The starting design is a 124-residue nanobody that sits against the strands and neighbouring loops of the chemotaxis protein CheW from Eubacteriales. Every structure and binding effect here is computed with a structure prediction model, and none is measured.

CheW sequence: MAAEVSKQYIIIYLNNIPHAIEIKYIESIIVMQNITRIPKAQSYFKGVINLRGDVVPVMSLRLRLKMDECDYTNSTRIIILKLEEHGAPVGVIVDAVKEVISLDDSDIEKLSYDETEEKASNSLGIGKYKDELISILNVPSIIGGEKKND

Starting nanobody: QVQLVESGGGLVQAGGSLKVSCAASGRTSDIEVMAWFRQAPGKEREFVSGIIEAGLKRYADSVKGRFTISRDNTKNTVSLQMDSLKPEDTAVYYCAADKSWPGSGTKPEDFDYWGQGTQVTVSS

Computed backbone of the complex, before any changes:
């Protein structure tokens, strides 16, 4: 019996461009709700929400990836991410959620020359799925923090 | 205005298998998650399994490895294949649906739409 090593991803859209988030980071997916603004937050940080009594910070993934913001629609979602099972959750706003896919390591082309560049990059690489090229998001880099003196 | 109709319940011996199904009708475009809950006599309704339109699945610890959830988005149906059934799986099984799924600790209060339930009885 031979099993190919593969990982599962959820495909999300930002400005009609597909991106992939590895499912292991996903705690939940919710509709938009009122976000309480917090002063002196970074530009991509929208504020916090109350999720079953827990205060969860929420960011715009568009702004985090240096895209223009857009108005929310009925397709807009907040994806609640955790780096580990007991870690602090962080919400990211996406334009839409599409489908779950599986990719093998051979389906992914790395974009970094070394580990330092890879850890700092918002993308782990490019996956190929059904003749589309899909950016694989570096969740730890995206939600783990931004340099303050940018 | 979503209606949910369960089917497939029944009586089965311990160690046996059973499949329950749920069909959704009405404004099904408002459904992100479809889920199964169950309620044994004298107990609170508890989460069993859920699946979103995109295909992400979750299971209660008590049923992992024994139950398999599946969803047909074209027919707006969700099914739960229950294998290796135990007497403690005896309950009314309810189909539920909602726009959002808040993750860990999924509770009945998280769901707006409910079916009437189907009885599953597992005999010793």

Numbering runs sequentially along each chain, without an antibody scheme. In CDR3, Trp101 pairs its backbone with that of target Ile29, while Ser100 rests on Ile30 and hydrogen bonds to the Val31 backbone. Binder Pro102, Ser104, Gly105 and Asp110 gather around target Arg52. In CDR2, Ala54 shares a backbone hydrogen bond with target Val100, Leu56 lies against Ile23, and Arg58 reaches the backbone of Ile26 and Glu27. CDR1 contributes a salt bridge from Glu32 to target Arg77.

The first variant puts phenylalanine in place of Ser29 in CDR1, and predicted binding is essentially unchanged. Neither side chain keeps up a contact with CheW, so the ring seems to have little to offer. Binder Ala54 slips off target Ile10 at no evident cost. The starting sequence remains the working design.

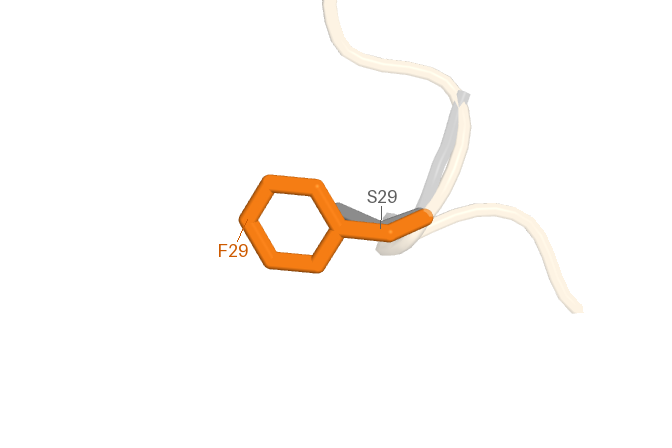
Phenylalanine (orange) replaces Ser29 (gray), with the old binder laid onto the new pose and no target residue, otherwise blue, near enough to draw. Throughout, dashed lines are the polar contacts of just the one model drawn; the discussion ignores those that don't recur across predictions.

With alanine in place of Leu56 in CDR2, predicted affinity decreases sharply. Leucine meets Ile23 on a target helix, and a lone methyl group probably cannot span that distance. The variant has no reliable placement on CheW.

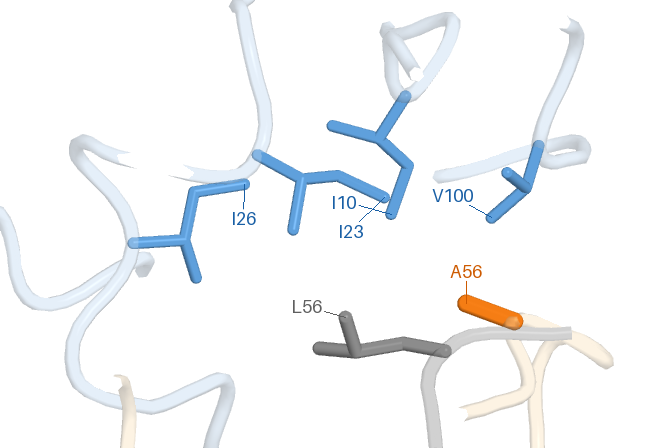
Alanine replaces Leu56, shown with target Ile10, Ile23, Ile26 and Val100.

Isoleucine in place of Gly105 in CDR3 is expected to hurt. The glycine backbone hydrogen bonds to target Arg52, and a branched residue may disfavor the loop shape this requires. The new pose is too uncertain to check that idea.

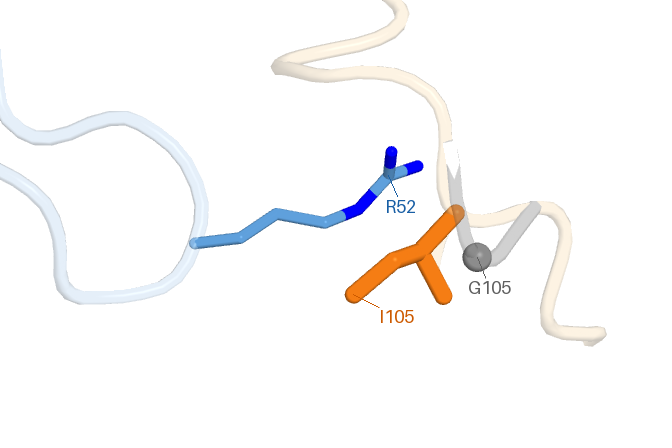
Isoleucine replaces Gly105 near target Arg52.

Tryptophan in place of the binder's Ile52, in CDR2, makes a far poorer predicted binder. The isoleucine only grazes target Ile10 and Ile29. A light contact need not mean spare room, and the large indole may crowd the interface, although the model settles on no clear arrangement.

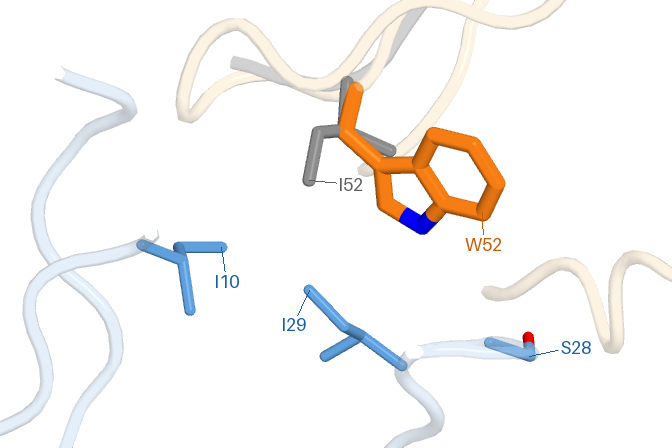
Tryptophan replaces binder Ile52 beside target Ile10, Ser28 and Ile29.

Arginine in place of Leu56 is predicted to bind much more weakly. It brings a charge to where leucine covers the nonpolar target Ile23, a likely chemical mismatch. No dependable pose emerges.

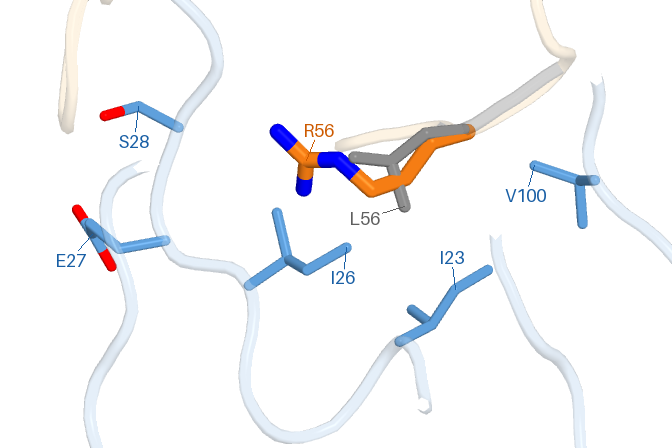
Arginine replaces Leu56, overlaid on the earlier pose with target Ile23, Ile26, Glu27, Ser28 and Val100.

For valine in place of Leu56, predicted binding is also far weaker, and the docking is again unresolved. Valine is nonpolar but shorter and branches closer to the backbone. Taken with alanine and arginine, it suggests that the contact with target Ile23 needs leucine's reach and shape as well as its hydrophobicity.

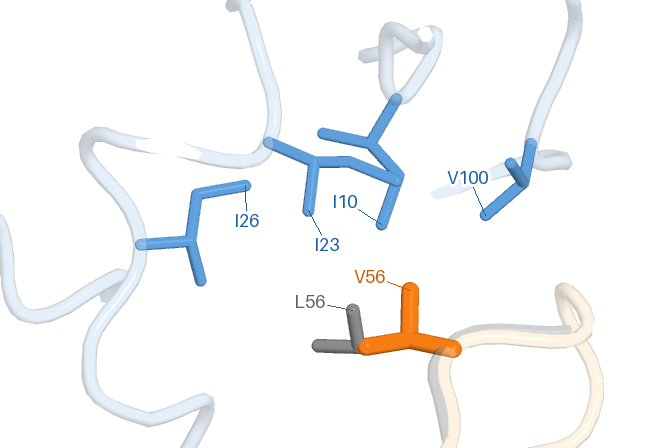
Valine replaces Leu56, overlaid on the earlier pose with target Ile10, Ile23, Ile26 and Val100.

Proline in place of Thr106 in CDR3 decreases predicted affinity. Threonine brushes target Arg52, whereas proline has no lasting contact. Nearby, binder Pro102 leaves Arg52, and Ser104 loses hydrogen bonds to target Glu27 and Arg52. Binder Lys99 gains a backbone bond to target Val31 and Trp101 meets target Ser28, but these apparently do not repay the disturbance to the loop.

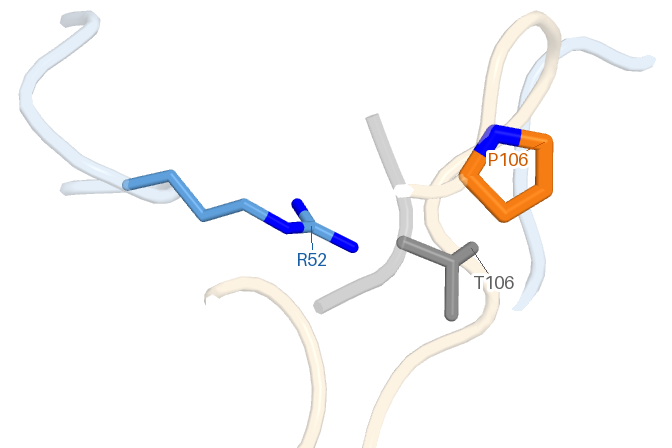
Proline replaces Thr106, shown with target Arg52.

Valine in place of Gly55 in CDR2 is expected to hurt badly. Glycine lies just within reach of target Val100, between the binder's contacting residues Ala54 and Leu56. A side chain could crowd or reshape this turn, but the variant cannot be placed well enough to tell.

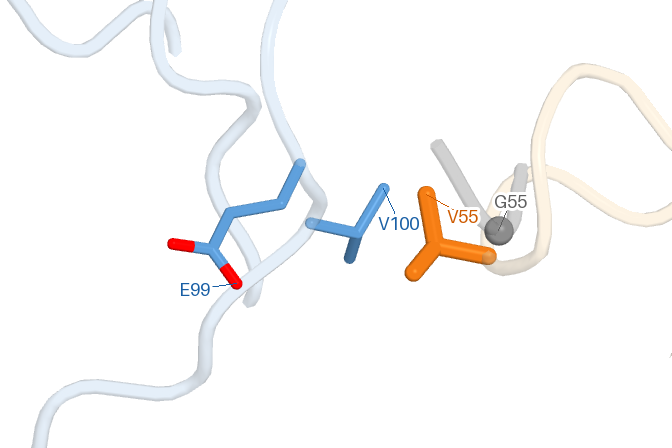
Valine replaces Gly55, overlaid on the earlier pose with target Glu99 and Val100.

The variant with tyrosine in place of Asp110 in CDR3 is a poorer predicted binder. Aspartate forms a salt bridge with target Arg52, which a neutral ring cannot reproduce. The missing charge is a plausible cause, though the new pose is unreliable.

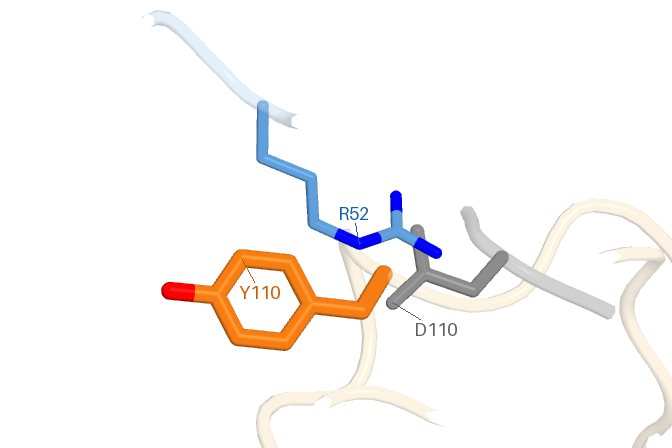
Tyrosine replaces Asp110 near target Arg52.

With glutamine in place of Pro102 in CDR3, predicted binding is stronger. Both residues lie against target Arg52, and the contacts change elsewhere. Binder Ser29 now meets target Asn74, Leu56 reaches target Val100, and Lys99 pairs backbones with target Val31. Meanwhile binder Ala54 leaves Ile10, and Arg58 releases the backbone of Ile26 and Glu27. Removing the rigid proline may let the nanobody settle differently. This variant becomes the working design.

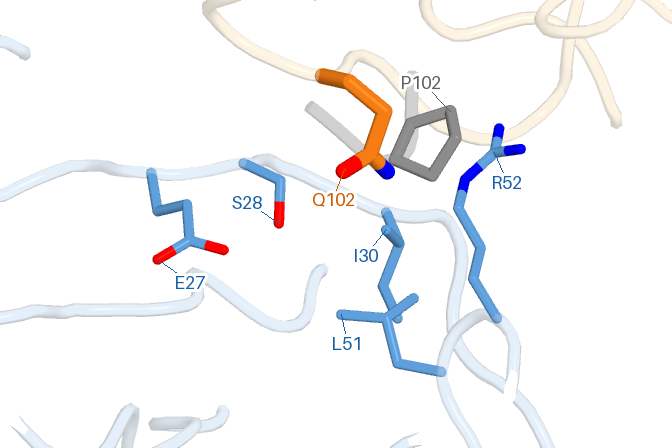
Glutamine replaces Pro102 among target Glu27, Ser28, Ile30, Leu51 and Arg52.

On that background, valine in place of Lys99 in CDR3 is predicted to bind more weakly. Valine keeps both the backbone hydrogen bond and the packing with target Val31, so the contacts do not explain the decline.

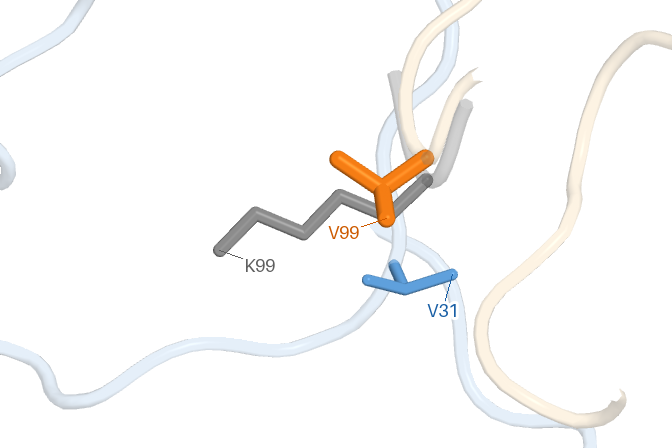
Valine replaces Lys99 beside target Val31.

Arginine in place of Lys99 increases predicted affinity. It preserves both interactions with target Val31 and adds a hydrogen bond to the backbone of Met32. Its longer side chain, with several hydrogen bond donors, probably reaches a carbonyl that lysine and valine miss. Arg99 joins Gln102 in the working design.

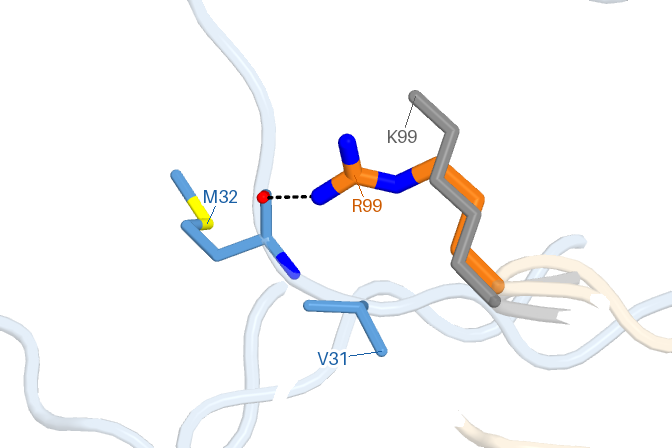
Arginine replaces Lys99 beside target Val31 and Met32.

With arginine in place of Gly103 in CDR3, the nanobody is predicted to bind much more tightly. Glycine offers only a backbone hydrogen bond with target Glu27. Arginine keeps it, lies along Glu27 and hydrogen bonds to the backbone of target Ile23 and Ile26, while binder Gln102 gains a hydrogen bond to Arg52. Carbonyls near the end of a helix often lack partners, which may be why arginine suits this spot. The mutation is carried forward.

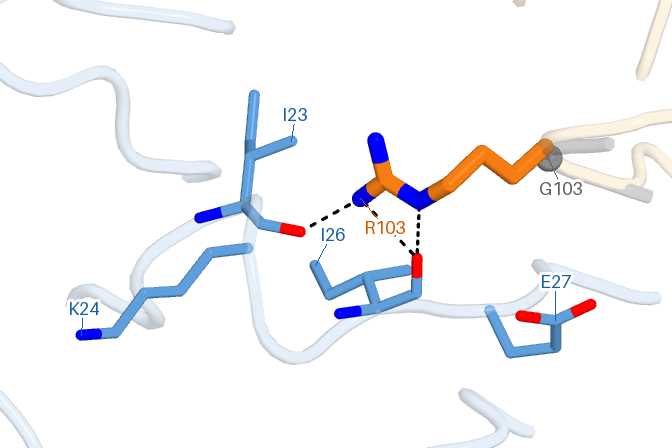
Arginine replaces Gly103 among target Ile23, Lys24, Ile26 and Glu27.

Phenylalanine in place of Ser29, now on the updated working design, leaves predicted affinity about where it was. This time both serine and phenylalanine touch target Asn74, but the larger side chain finds no additional partner. Serine stays.

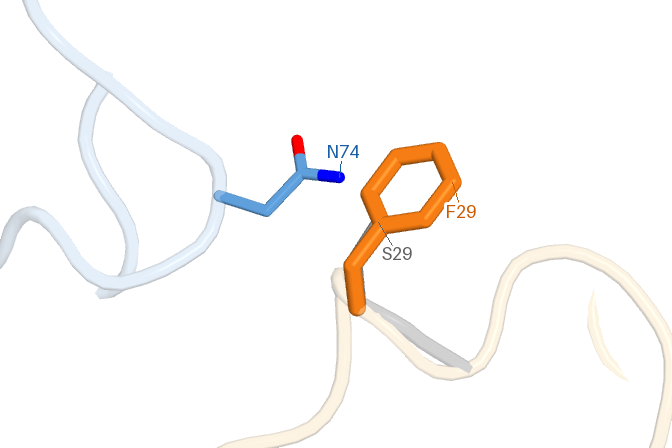
Phenylalanine replaces Ser29 beside target Asn74.

Tryptophan in place of Gln102 gives far weaker predicted binding. Glutamine both rests against target Arg52 and hydrogen bonds to it. A bulky, rigid indole may not fit where proline and glutamine do, though no trustworthy pose is available to confirm this.

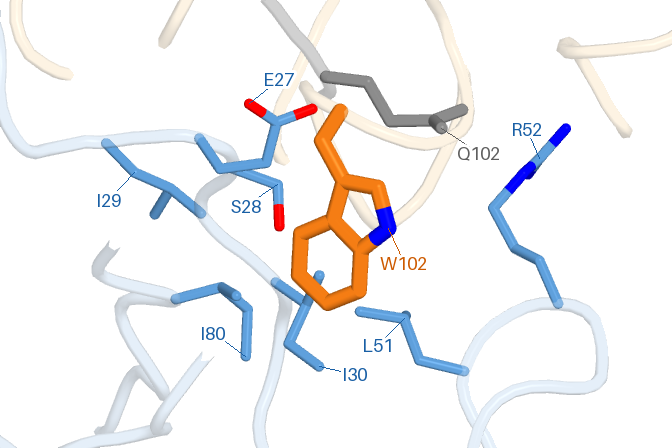
Tryptophan replaces Gln102, overlaid on the earlier pose with target residues including Glu27, Ile30, Leu51 and Arg52.

Tryptophan in place of Ile31 in CDR1 is expected to hurt considerably. Isoleucine skims target Val31 and Arg77, while tryptophan holds no consistent contact. The binder's Ser29 backbone gains a hydrogen bond to Arg77, but Arg99 loses its bond to target Met32. That loss may contribute, although it hardly accounts for so large a drop.

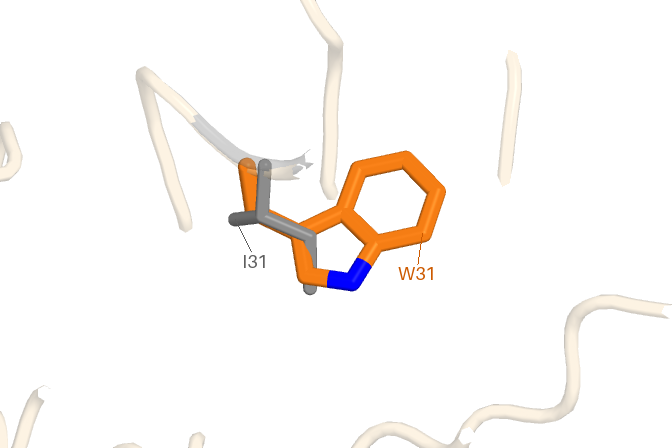
Tryptophan replaces Ile31, with no target residue near enough to draw.

The best design overall carries arginine in place of Lys99, glutamine in place of Pro102 and arginine in place of Gly103. It is a far better predicted binder than the start, and its interface is modelled with confidence.

Final nanobody: QVQLVESGGGLVQAGGSLKVSCAASGRTSDIEVMAWFRQAPGKEREFVSGIIEAGLKRYADSVKGRFTISRDNTKNTVSLQMDSLKPEDTAVYYCAADRSWQRSGTKPEDFDYWGQGTQVTVSS

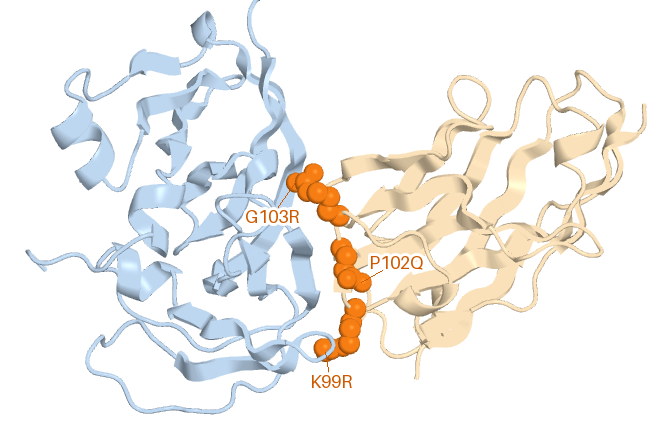
The final complex shows CheW in pale blue and the nanobody in pale orange, with the Arg99, Gln102 and Arg103 side chains as orange spheres.

The predictions favor a binder whose CDR3, from position 99 to 103, pairs its backbone with target Val31, Ile29 and Glu27, and whose long polar side chains add hydrogen bonds along that strand. Arg99 reaches the target backbone at Met32, Arg103 reaches it at Ile23 and Ile26, and Gln102 engages target Arg52. Between them, binder Ser100 and Trp101 supply packing, and elsewhere Glu32 and Glu53 form salt bridges with target Arg77, though no variant tests these four. In CDR2, the favored arrangement keeps the Ala54 backbone paired with target Val100 and a leucine at 56 against target Ile23 and Val100.

The predictions argue against shortening or charging binder Leu56, putting tryptophan at 31, 52 or 102, or putting valine at 55 or 99. On the starting design they also disfavor isoleucine at 105, proline at 106 and tyrosine at 110, although these positions are not among the final design's main contacts. An aromatic ring at 29 brings no expected benefit. On this face of CheW, predicted affinity responds better to well-placed hydrogen bond donors than to added hydrophobic bulk.